Researcher: The target is a MaoC-like domain-containing protein from Bhargavaea.

Target sequence: MTMQQLMIPVTVTSRQIEEYGHASGDLNPLHMDPEAAKKEGYRDQIVHGLLMMGICWSRITETLGQKPERLSAKFKDIVYPDEQLLLELEVSSDGEGTGSLTGPDGTVKVALEFGHKGGNP

Starting nanobody, numbered sequentially along the chain: QVQLVESGGGLVQAGGTLKLSCAASGSISSFKIMAWYRQAPGKQRELVASITRLDYTFYADSVKGRFTISKDNAENTLYLRMNSLKPEDTAVYYCKAQEPRGDGSIDYWGQGTQVTVSS

Co-folded model of the target and the binder:
């Protein structure tokens, strides 16, 4: 089993948060209003979990050349706008893989598993 | 258990150069990420630079173009080359290494080395 390892830079902007919020209908002030988020103890507005998953899915699709048949995510930490993130992927030749979206300090924000239907050969 | 020992700090005049080393007691090739942090008196510890297992690097804006992070897996050592030093670079510099553990990680920290830049 040959494993390929990839590191892909990712940054999420406030504009992307705004666009995603309106497109998805998730207009929670924690995502949409930096001052509301600061009032709740965050240092800035926070990125939607599903926006992060969508970004990761898009980059995995580019890597595989096709959409994975399954993708699961565990959301482990808050992502802020303009954070310089790194999507680490470990992909086997059959398209099964794992990934993590991490901050520059190594904090895991999202843990990912992906591949074909059920992994059943 | 991994131990990290920083060295190479000292007193230097503004515009000068220092090279910090962080020697690990074991192999560094398996660490997910290694990093340099610094803490000036009265300030929060901040990330200066980091390097991943596959040599992807990050630099804080305040040090880009002046500092270079590198590692040597054969010598189990992380480096920080600091050029064009400024008084605001004065801080204790810490080495960090992150080992993957299950679906999380374990952080190891060094004791720190003092860098003082005089004007």
């Amino acid at each position: 089993m040959t494993m390929q390892q990839l590191m892909i830079p990712v940054t999420v902007t406030s504009r992307q948060i705004e666009e995603y919020g309106h497109a998805s209908g998730d207009l929670n002030p924690l995502h949409m209003d930096p001052e509301a988020a600061k009032k709740e103890g965050y240092r800035d507005q926070i990125v939607h979990g599903l926006l992060m998953m969508g970004i990761c899915w898009s980059r995995i699709t580019e890597t595989l050349g096709q959409k994975p048949e399954r993708l699961s995510a565990k959301f482990k930490d808050i992502v802020y706008p303009d954070e310089q993130l790194l999507l680490e992927l470990e992909v086997s030749s059959d398209g099964e893989g794992t990934g993590s979206l991490t901050g520059p300090d190594g904090t895991v924000k999202v843990a990912l598993e992906f591949g074909h239907k059920g992994g059943n050969p | 258990q991994v131990q990290l020992v920083e060295s190479g700090g000292g007193l230097v005049q503004a515009g000068g150069t220092l090279k910090l080393s962080c020697a690990a007691s074991g192999s560094i090739s398996s660490f997910k990420i290694m990093a340099w942090y610094r803490q000036a008196p009265g300030k929060q510890r901040e990330l200066v630079a980091s390097i991943t297992r596959l040599d992807y690097t990050f630099y804080a804006d305040s040090v880009k173009g002046r500092f270079t992070i590198s590692k040597d897996n054969a010598e189990n050592t992380l480096y920080l080359r600091m050029n064009s030093l400024k008084p605001e670079d004065t801080a204790v510099y810490y080495c960090k290494a992150q080992e993957p553990r299950g679906d999380g990680s374990i952080d190891y920290w060094g004791q720190g080395t003092q860098v003082t830049v005089s004007s």

Modeller: Every structure and change in binding here is computed rather than measured.

Researcher: Does Arg53→Ser, in the binder's CDR2, damage the interface?

Modeller: No, predicted binding stays about the same. Arg53 only grazes target Gln5, and serine makes no lasting contact, so there seems little to lose. The starting design remains the current lead.

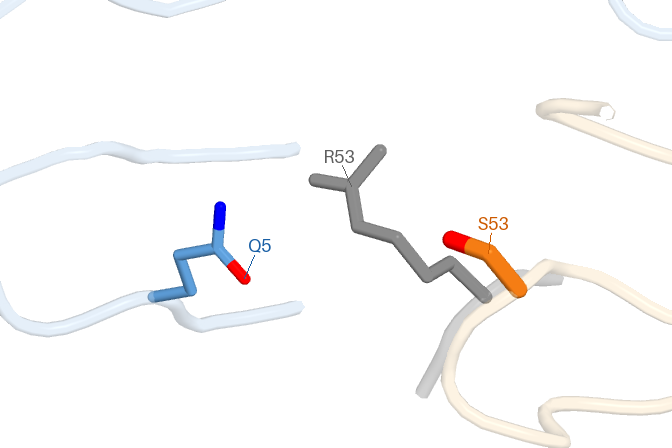
Binder Arg53→Ser near target Gln5, with the old side chain gray, the new one orange and target residues blue. The close-ups each come from a single predicted structure, whose polar contacts are dashed; the text follows the consensus of the predictions, so the two can differ.

Researcher: With Tyr56→Pro, also in CDR2, does the binder hold on any differently?

Modeller: Yes, its predicted hold is far weaker. Tyr56 rests against target Pro9 and Leu86, while the proline design has no reliable bound arrangement. Proline removes the aromatic ring and constrains the backbone, and either could be responsible.

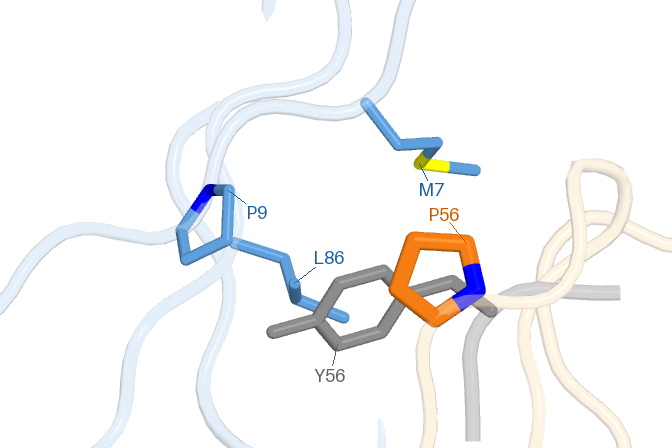
Binder Tyr56→Pro beside target Met7, Pro9 and Leu86.

Researcher: Is the nanobody a worse binder than the current lead after Ser50→Gly in CDR2?

Modeller: Yes, it is predicted to bind far worse. Ser50 hydrogen-bonds to the backbone of target Pro104, and with glycine the binder cannot be placed confidently. Losing the hydroxyl may remove an anchor, and glycine may also loosen the backbone.

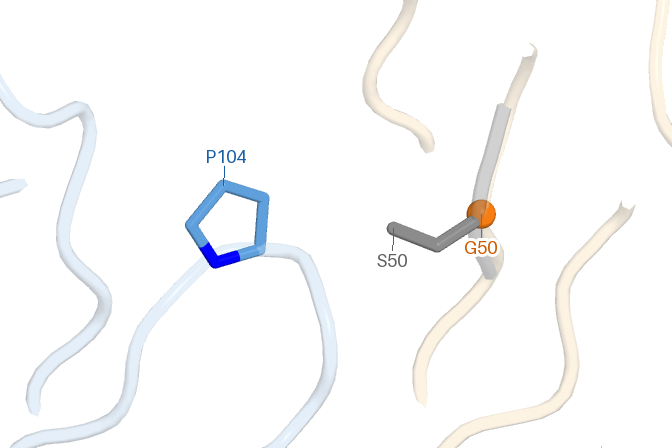
Binder Ser50→Gly, laid onto the earlier design's pose, beside target Pro104.

Researcher: Is Ile33→Leu, in CDR1, likely to harm binding?

Modeller: No, it is predicted to help. Ile33 lies against target Gly106, whereas leucine meets Asp105 in the same loop, and binder Arg53 gains a hydrogen bond to target Gln5. The two side chains are equal in size, so leucine's more distant branch point probably fits better. This design becomes the current lead.

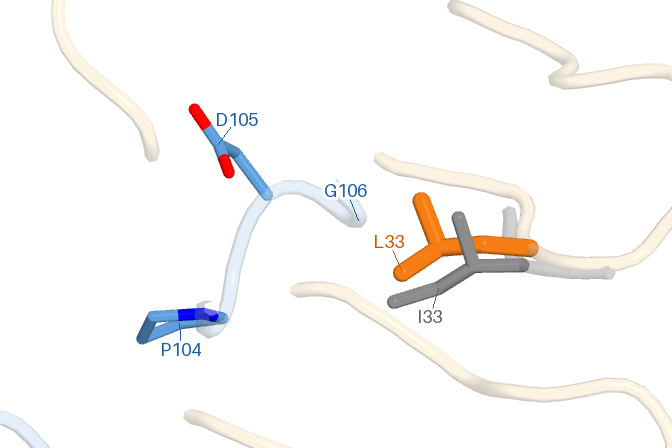
Binder Ile33→Leu beside target Pro104, Asp105 and Gly106.

Researcher: After Tyr56→Trp and Phe58→Glu together in CDR2, does the binder attach better?

Modeller: No, modelled attachment is far poorer. In the current lead, Tyr56 covers target Pro9 and Leu86, and Phe58 covers target Gln84 and Pro104. The new design finds no convincing pose. Tryptophan may be too bulky, or glutamate's charge may be costly to bury, but their effects cannot be separated.

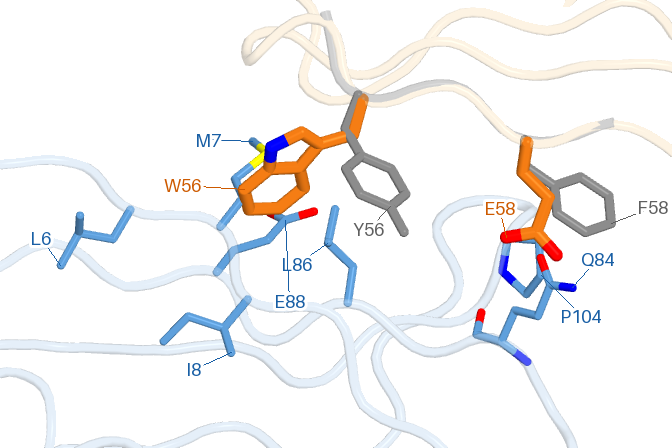
Binder Tyr56→Trp and Phe58→Glu, laid onto the earlier design's pose, near target Met7, Gln84, Leu86 and Pro104.

Researcher: Does Tyr56→Asp alone damage the interface?

Modeller: Yes, predicted binding suffers greatly, and the binder's placement becomes uncertain. Target Pro9 and Leu86 offer tyrosine a nonpolar surface, which a short, charged aspartate is probably ill suited to cover.

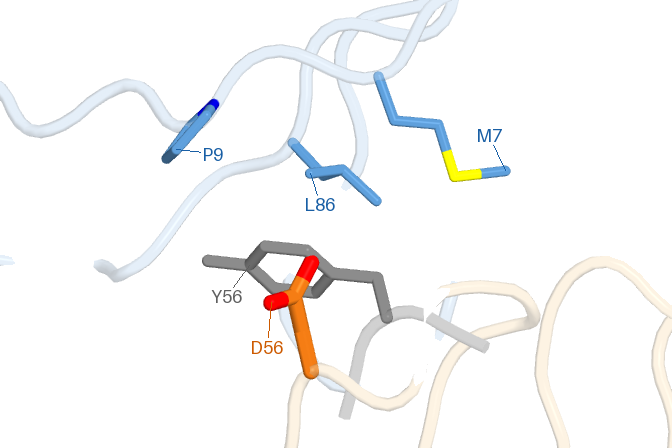
Binder Tyr56→Asp beside target Met7, Pro9 and Leu86.

Researcher: If we swap in Leu54→Phe and Tyr56→Phe in CDR2, does the hold change?

Modeller: Yes, it is predicted to weaken. Binder position 54 keeps target Met7 but loses Gln5, while Phe56 keeps target Pro9 and Leu86 and adds Met7. The cost could come from a bulkier residue at 54, the missing hydroxyl at 56, or both.

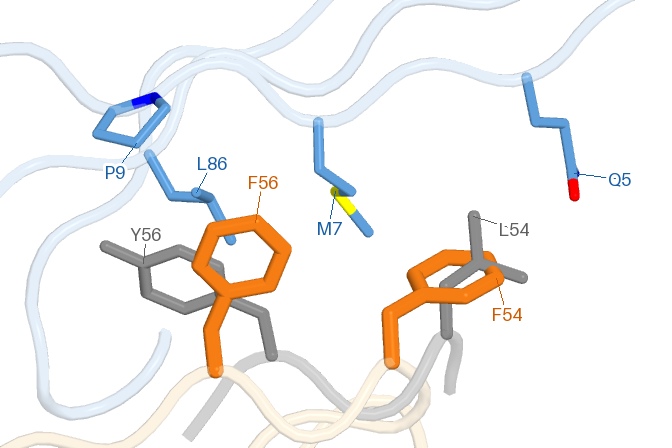
Binder Leu54→Phe and Tyr56→Phe with target Gln5, Met7, Pro9 and Leu86.

Researcher: Does Lys32→Gln, in CDR1, make a worse binder than the current lead?

Modeller: Yes, a far worse one in the prediction. Lys32 hydrogen-bonds to the backbone of target Gly106, and the glutamine design has no dependable pose. Glutamine can also donate hydrogen bonds, so lysine's reach or positive charge may be what matters.

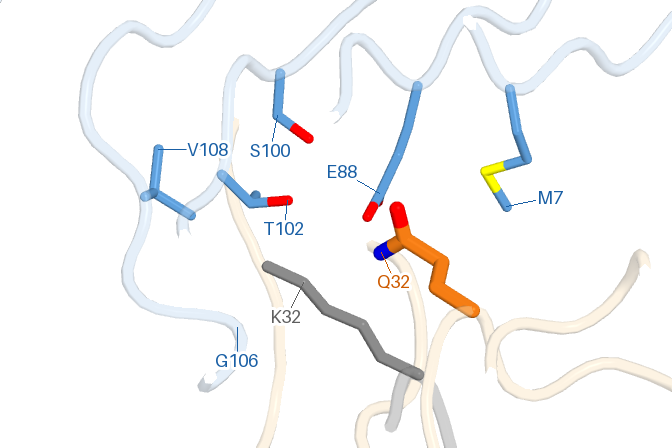
Binder Lys32→Gln near target Glu88, Ser100, Thr102 and Gly106.

Researcher: Are Phe58→His in CDR2 and Asp103→Gln in CDR3 likely to be harmful together?

Modeller: Yes, they are predicted to hurt binding. His58 still touches target Pro104 and now hydrogen-bonds to Gln84. Binder position 103 trades salt bridges with target Lys74 and Lys76, plus a backbone hydrogen bond to Lys76, for a hydrogen bond to target Glu113. Binder Leu54 also loses target Gln5. Giving up the charge pairing is a plausible cause, though histidine may contribute.

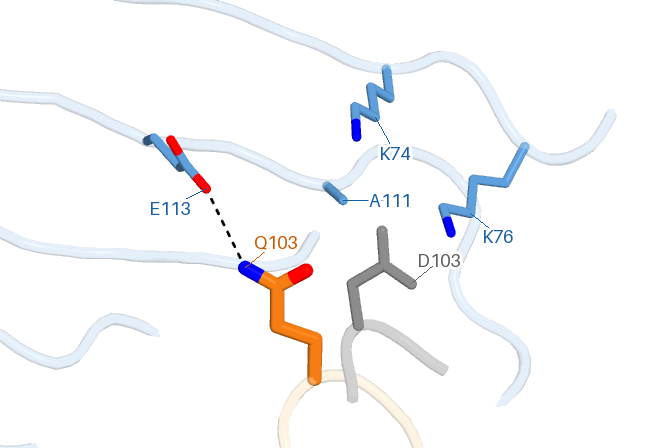
Binder Asp103→Gln with target Lys74, Lys76, Ala111 and Glu113.

Researcher: Does the binder attach better after Ser50→Thr?

Modeller: No, it is expected to attach less well. The hydrogen bond to the target's Pro104 backbone survives, but binder Leu33 loses target Asp105, and binder Asp103 loses its salt bridge to target Lys74. The extra methyl group may nudge the binder out of position.

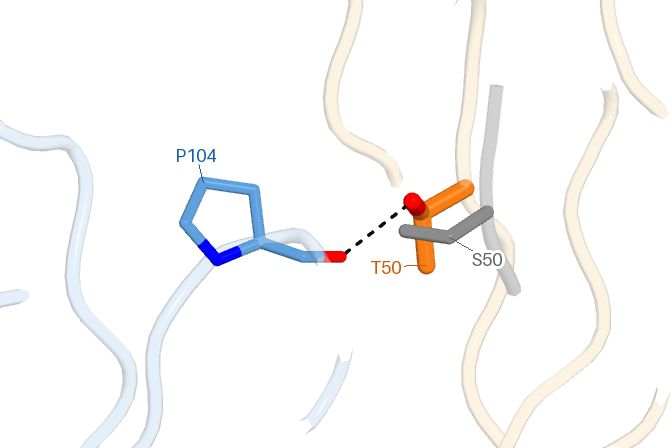
Binder Ser50→Thr beside target Pro104.

Researcher: Does combining Lys32→Arg with Arg53→Ser damage the interface?

Modeller: No, predicted binding benefits. Binder position 32 gives up the target's Gly106 backbone to lie against target Glu88 and form a salt bridge with it. Position 53 loses its hydrogen bond to target Gln5 and only brushes Met7, while binder Leu54 gains target Leu6. Arginine's charge pairing is the likelier source, since Arg53→Ser alone changes little, though that comparison is in the starting design. Both swaps join Leu33 in the current lead.

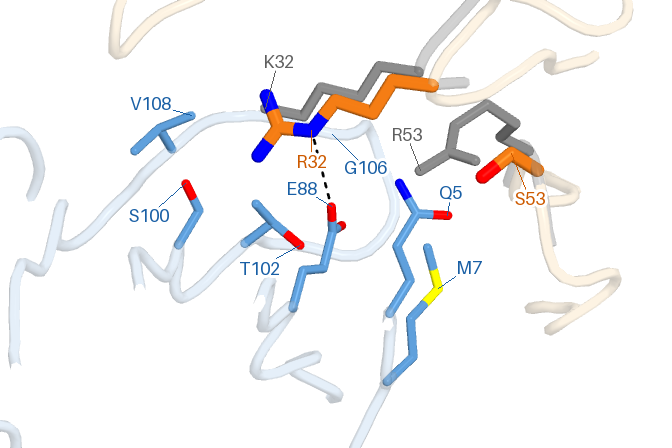
Binder Lys32→Arg and Arg53→Ser near target Gln5, Met7, Glu88 and Gly106.

Researcher: With Arg32→Leu in CDR1 and Thr52→Ile in CDR2, does it hold on differently?

Modeller: Yes, it loses much of its predicted hold. Arg32 pairs with target Glu88 and Thr52 sits against target Met7, but no trustworthy pose emerges after the swaps. Leucine cannot form the salt bridge, and isoleucine may crowd Met7, so either could be at fault.

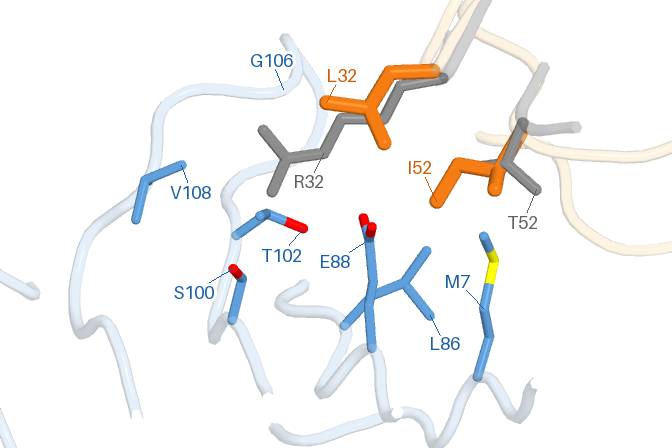
Binder Arg32→Leu and Thr52→Ile, laid onto the earlier design's pose, near target Met7, Leu86 and Glu88.

Researcher: Is it a worse binder than the current lead after Leu54→Val?

Modeller: Yes, computed binding is far worse. Leu54 spans Gln5, Leu6 and Met7 on a target strand, while valine reaches only Met7. Binder Asp103 also loses its backbone hydrogen bond to target Lys76. Valine is shorter and branches next to the backbone, a shape that apparently fits poorly.

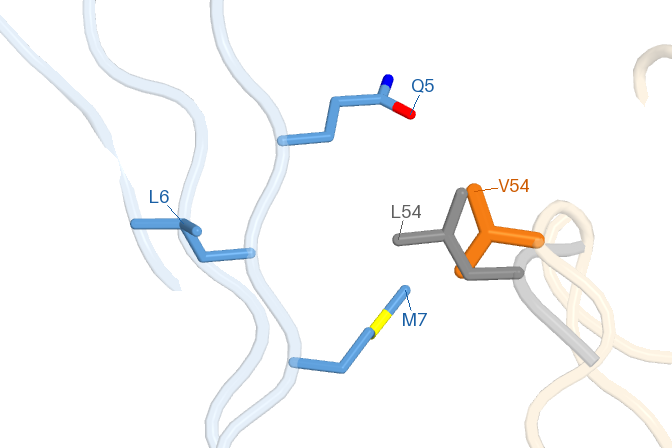
Binder Leu54→Val beside target Gln5, Leu6 and Met7.

Researcher: Is Leu54→Ser likely to be harmful?

Modeller: Yes, it is predicted to weaken binding. Serine merely skims target Gln5 and Met7. Binder Thr52 loses target Met7, and the salt bridges from binder Arg32 to target Glu88 and binder Asp103 to target Lys74 disappear. Leucine may therefore help seat the wider interface. The contacts don't explain why serine costs less than valine.

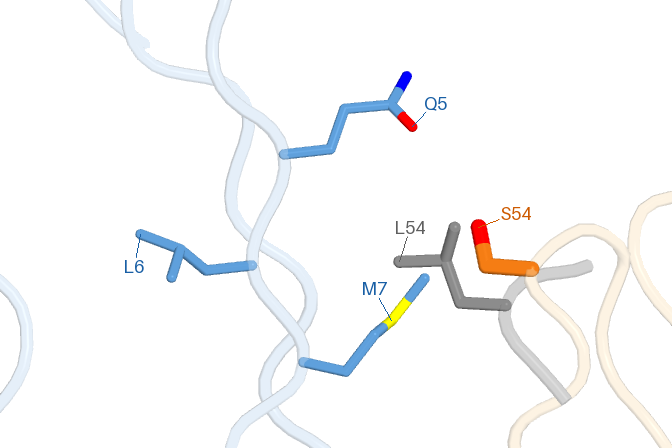
Binder Leu54→Ser beside target Gln5, Leu6 and Met7.

Researcher: After Pro100→Lys in CDR3, does the binder attach better than before?

Modeller: Yes, modelled attachment improves. Proline has no persistent target contact, whereas lysine forms a salt bridge with target Glu90. Binder Arg32 also gains a hydrogen bond to target Ser100. The long, positive side chain seems to exploit an unused acidic partner, and removing proline may let the loop adjust. Lys100 is carried into the current lead.

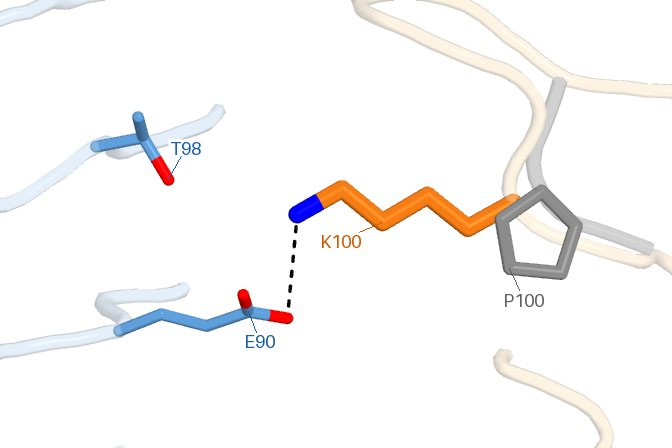
Binder Pro100→Lys near target Glu90 and Thr98.

Researcher: Do Arg32→Tyr and Leu33→Ile together damage the interface?

Modeller: Yes, predicted binding suffers badly. Tyr32 touches target Met7, Glu88 and Thr102 and hydrogen-bonds to Thr102, but lacks arginine's Glu88 salt bridge and its bond to target Ser100. Ile33 meets target Gly106 instead of Asp105. Binder Lys100 leaves target Glu90 for Glu88 and Ser100, and binder Asp103 loses target Ala111. The rearranged charge pairs may be costly, but the design also undoes a favorable swap at 33, so neither change can take all the blame.

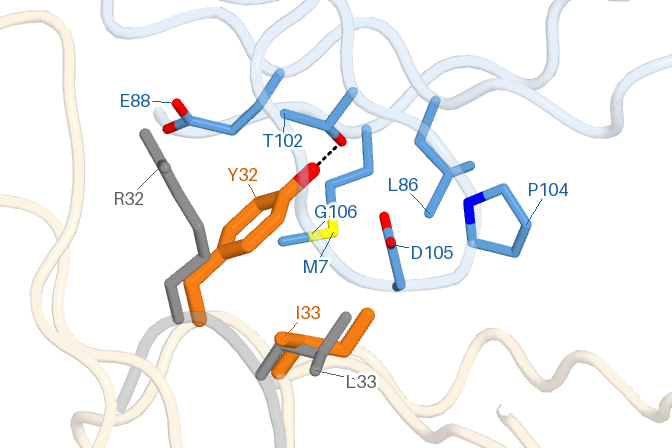
Binder Arg32→Tyr and Leu33→Ile near target Met7, Glu88, Thr102, Asp105 and Gly106.

Researcher: If we swap in Leu33→Gly alone, is the hold any different?

Modeller: Yes, it is predicted to be weaker. Leucine leans on target Asp105, while glycine keeps no stable contact. With no side chain there, it probably leaves a gap against the target loop.

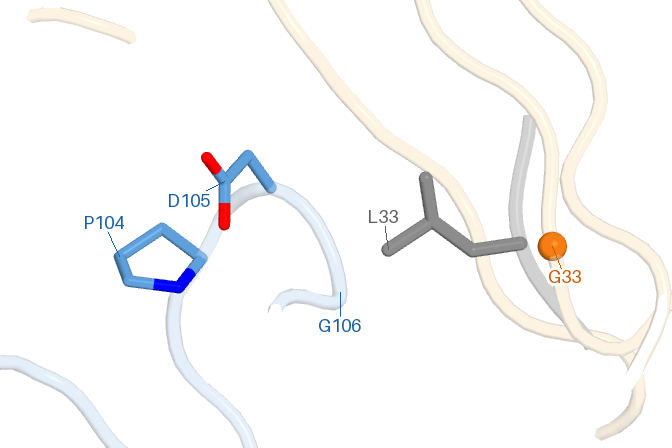
Binder Leu33→Gly beside target Pro104, Asp105 and Gly106.

Researcher: Does Phe58→Leu give a worse binder than the current lead?

Modeller: Yes, it is predicted to bind far worse. Both residues touch target Gln84 and Pro104, so the contacts alone don't explain the drop. A flat aromatic face may cover proline better than a branched side chain does.

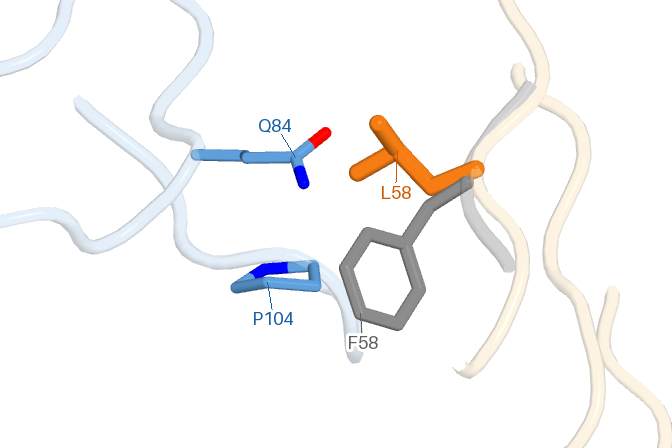
Binder Phe58→Leu beside target Gln84 and Pro104.

Researcher: Which design is best overall?

Modeller: The one carrying Lys32→Arg, Ile33→Leu, Arg53→Ser and Pro100→Lys. It is predicted to bind far better than the start, with a confidently modelled interface.

Its sequence: QVQLVESGGGLVQAGGTLKLSCAASGSISSFRLMAWYRQAPGKQRELVASITSLDYTFYADSVKGRFTISKDNAENTLYLRMNSLKPEDTAVYYCKAQEKRGDGSIDYWGQGTQVTVSS

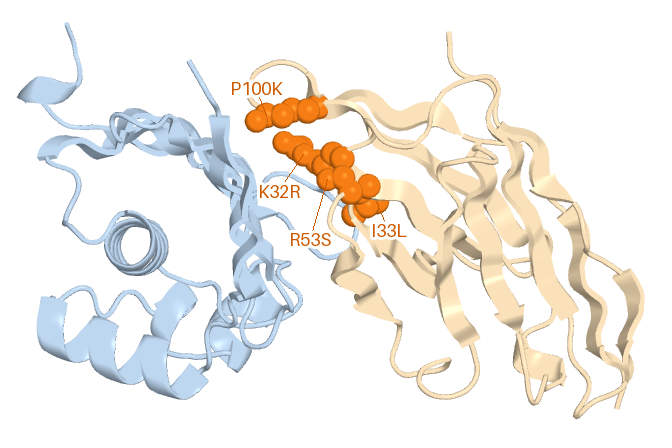
The whole final complex, with the target pale blue, the binder pale orange and side chains that differ from the start as orange spheres.

Researcher: What does this target want from a binder?

Modeller: The predictions favor closely fitted packing supported by complementary charges. In the binder's CDR2, that means leucine at 54 along target Gln5 to Met7, tyrosine at 56 over target Met7, Pro9 and Leu86 with a hydrogen bond to the Met7 backbone, and phenylalanine at 58 against target Gln84 and Pro104. Position 53 tolerates a small serine.

At the target's Pro104 to Gly106 loop, they favor leucine at binder position 33 and a small hydrogen-bonding serine at 50. Binder Leu47, Lys96 and Gln98 also contact this loop, though no swap tests them.

For charge, they favor binder Arg32 facing target Glu88, binder Lys100 facing target Glu90, and binder Asp103 facing target Lys74 and Lys76, although the evidence for Arg32 and Asp103 comes from paired swaps.

They disfavor giving up those charges, glycine at 33 or 50, proline or aspartate at 56, and serine at 54. Even conservative swaps such as Ser50→Thr, Leu54→Val and Phe58→Leu weaken predicted binding, so side-chain shape appears to matter along with chemical class.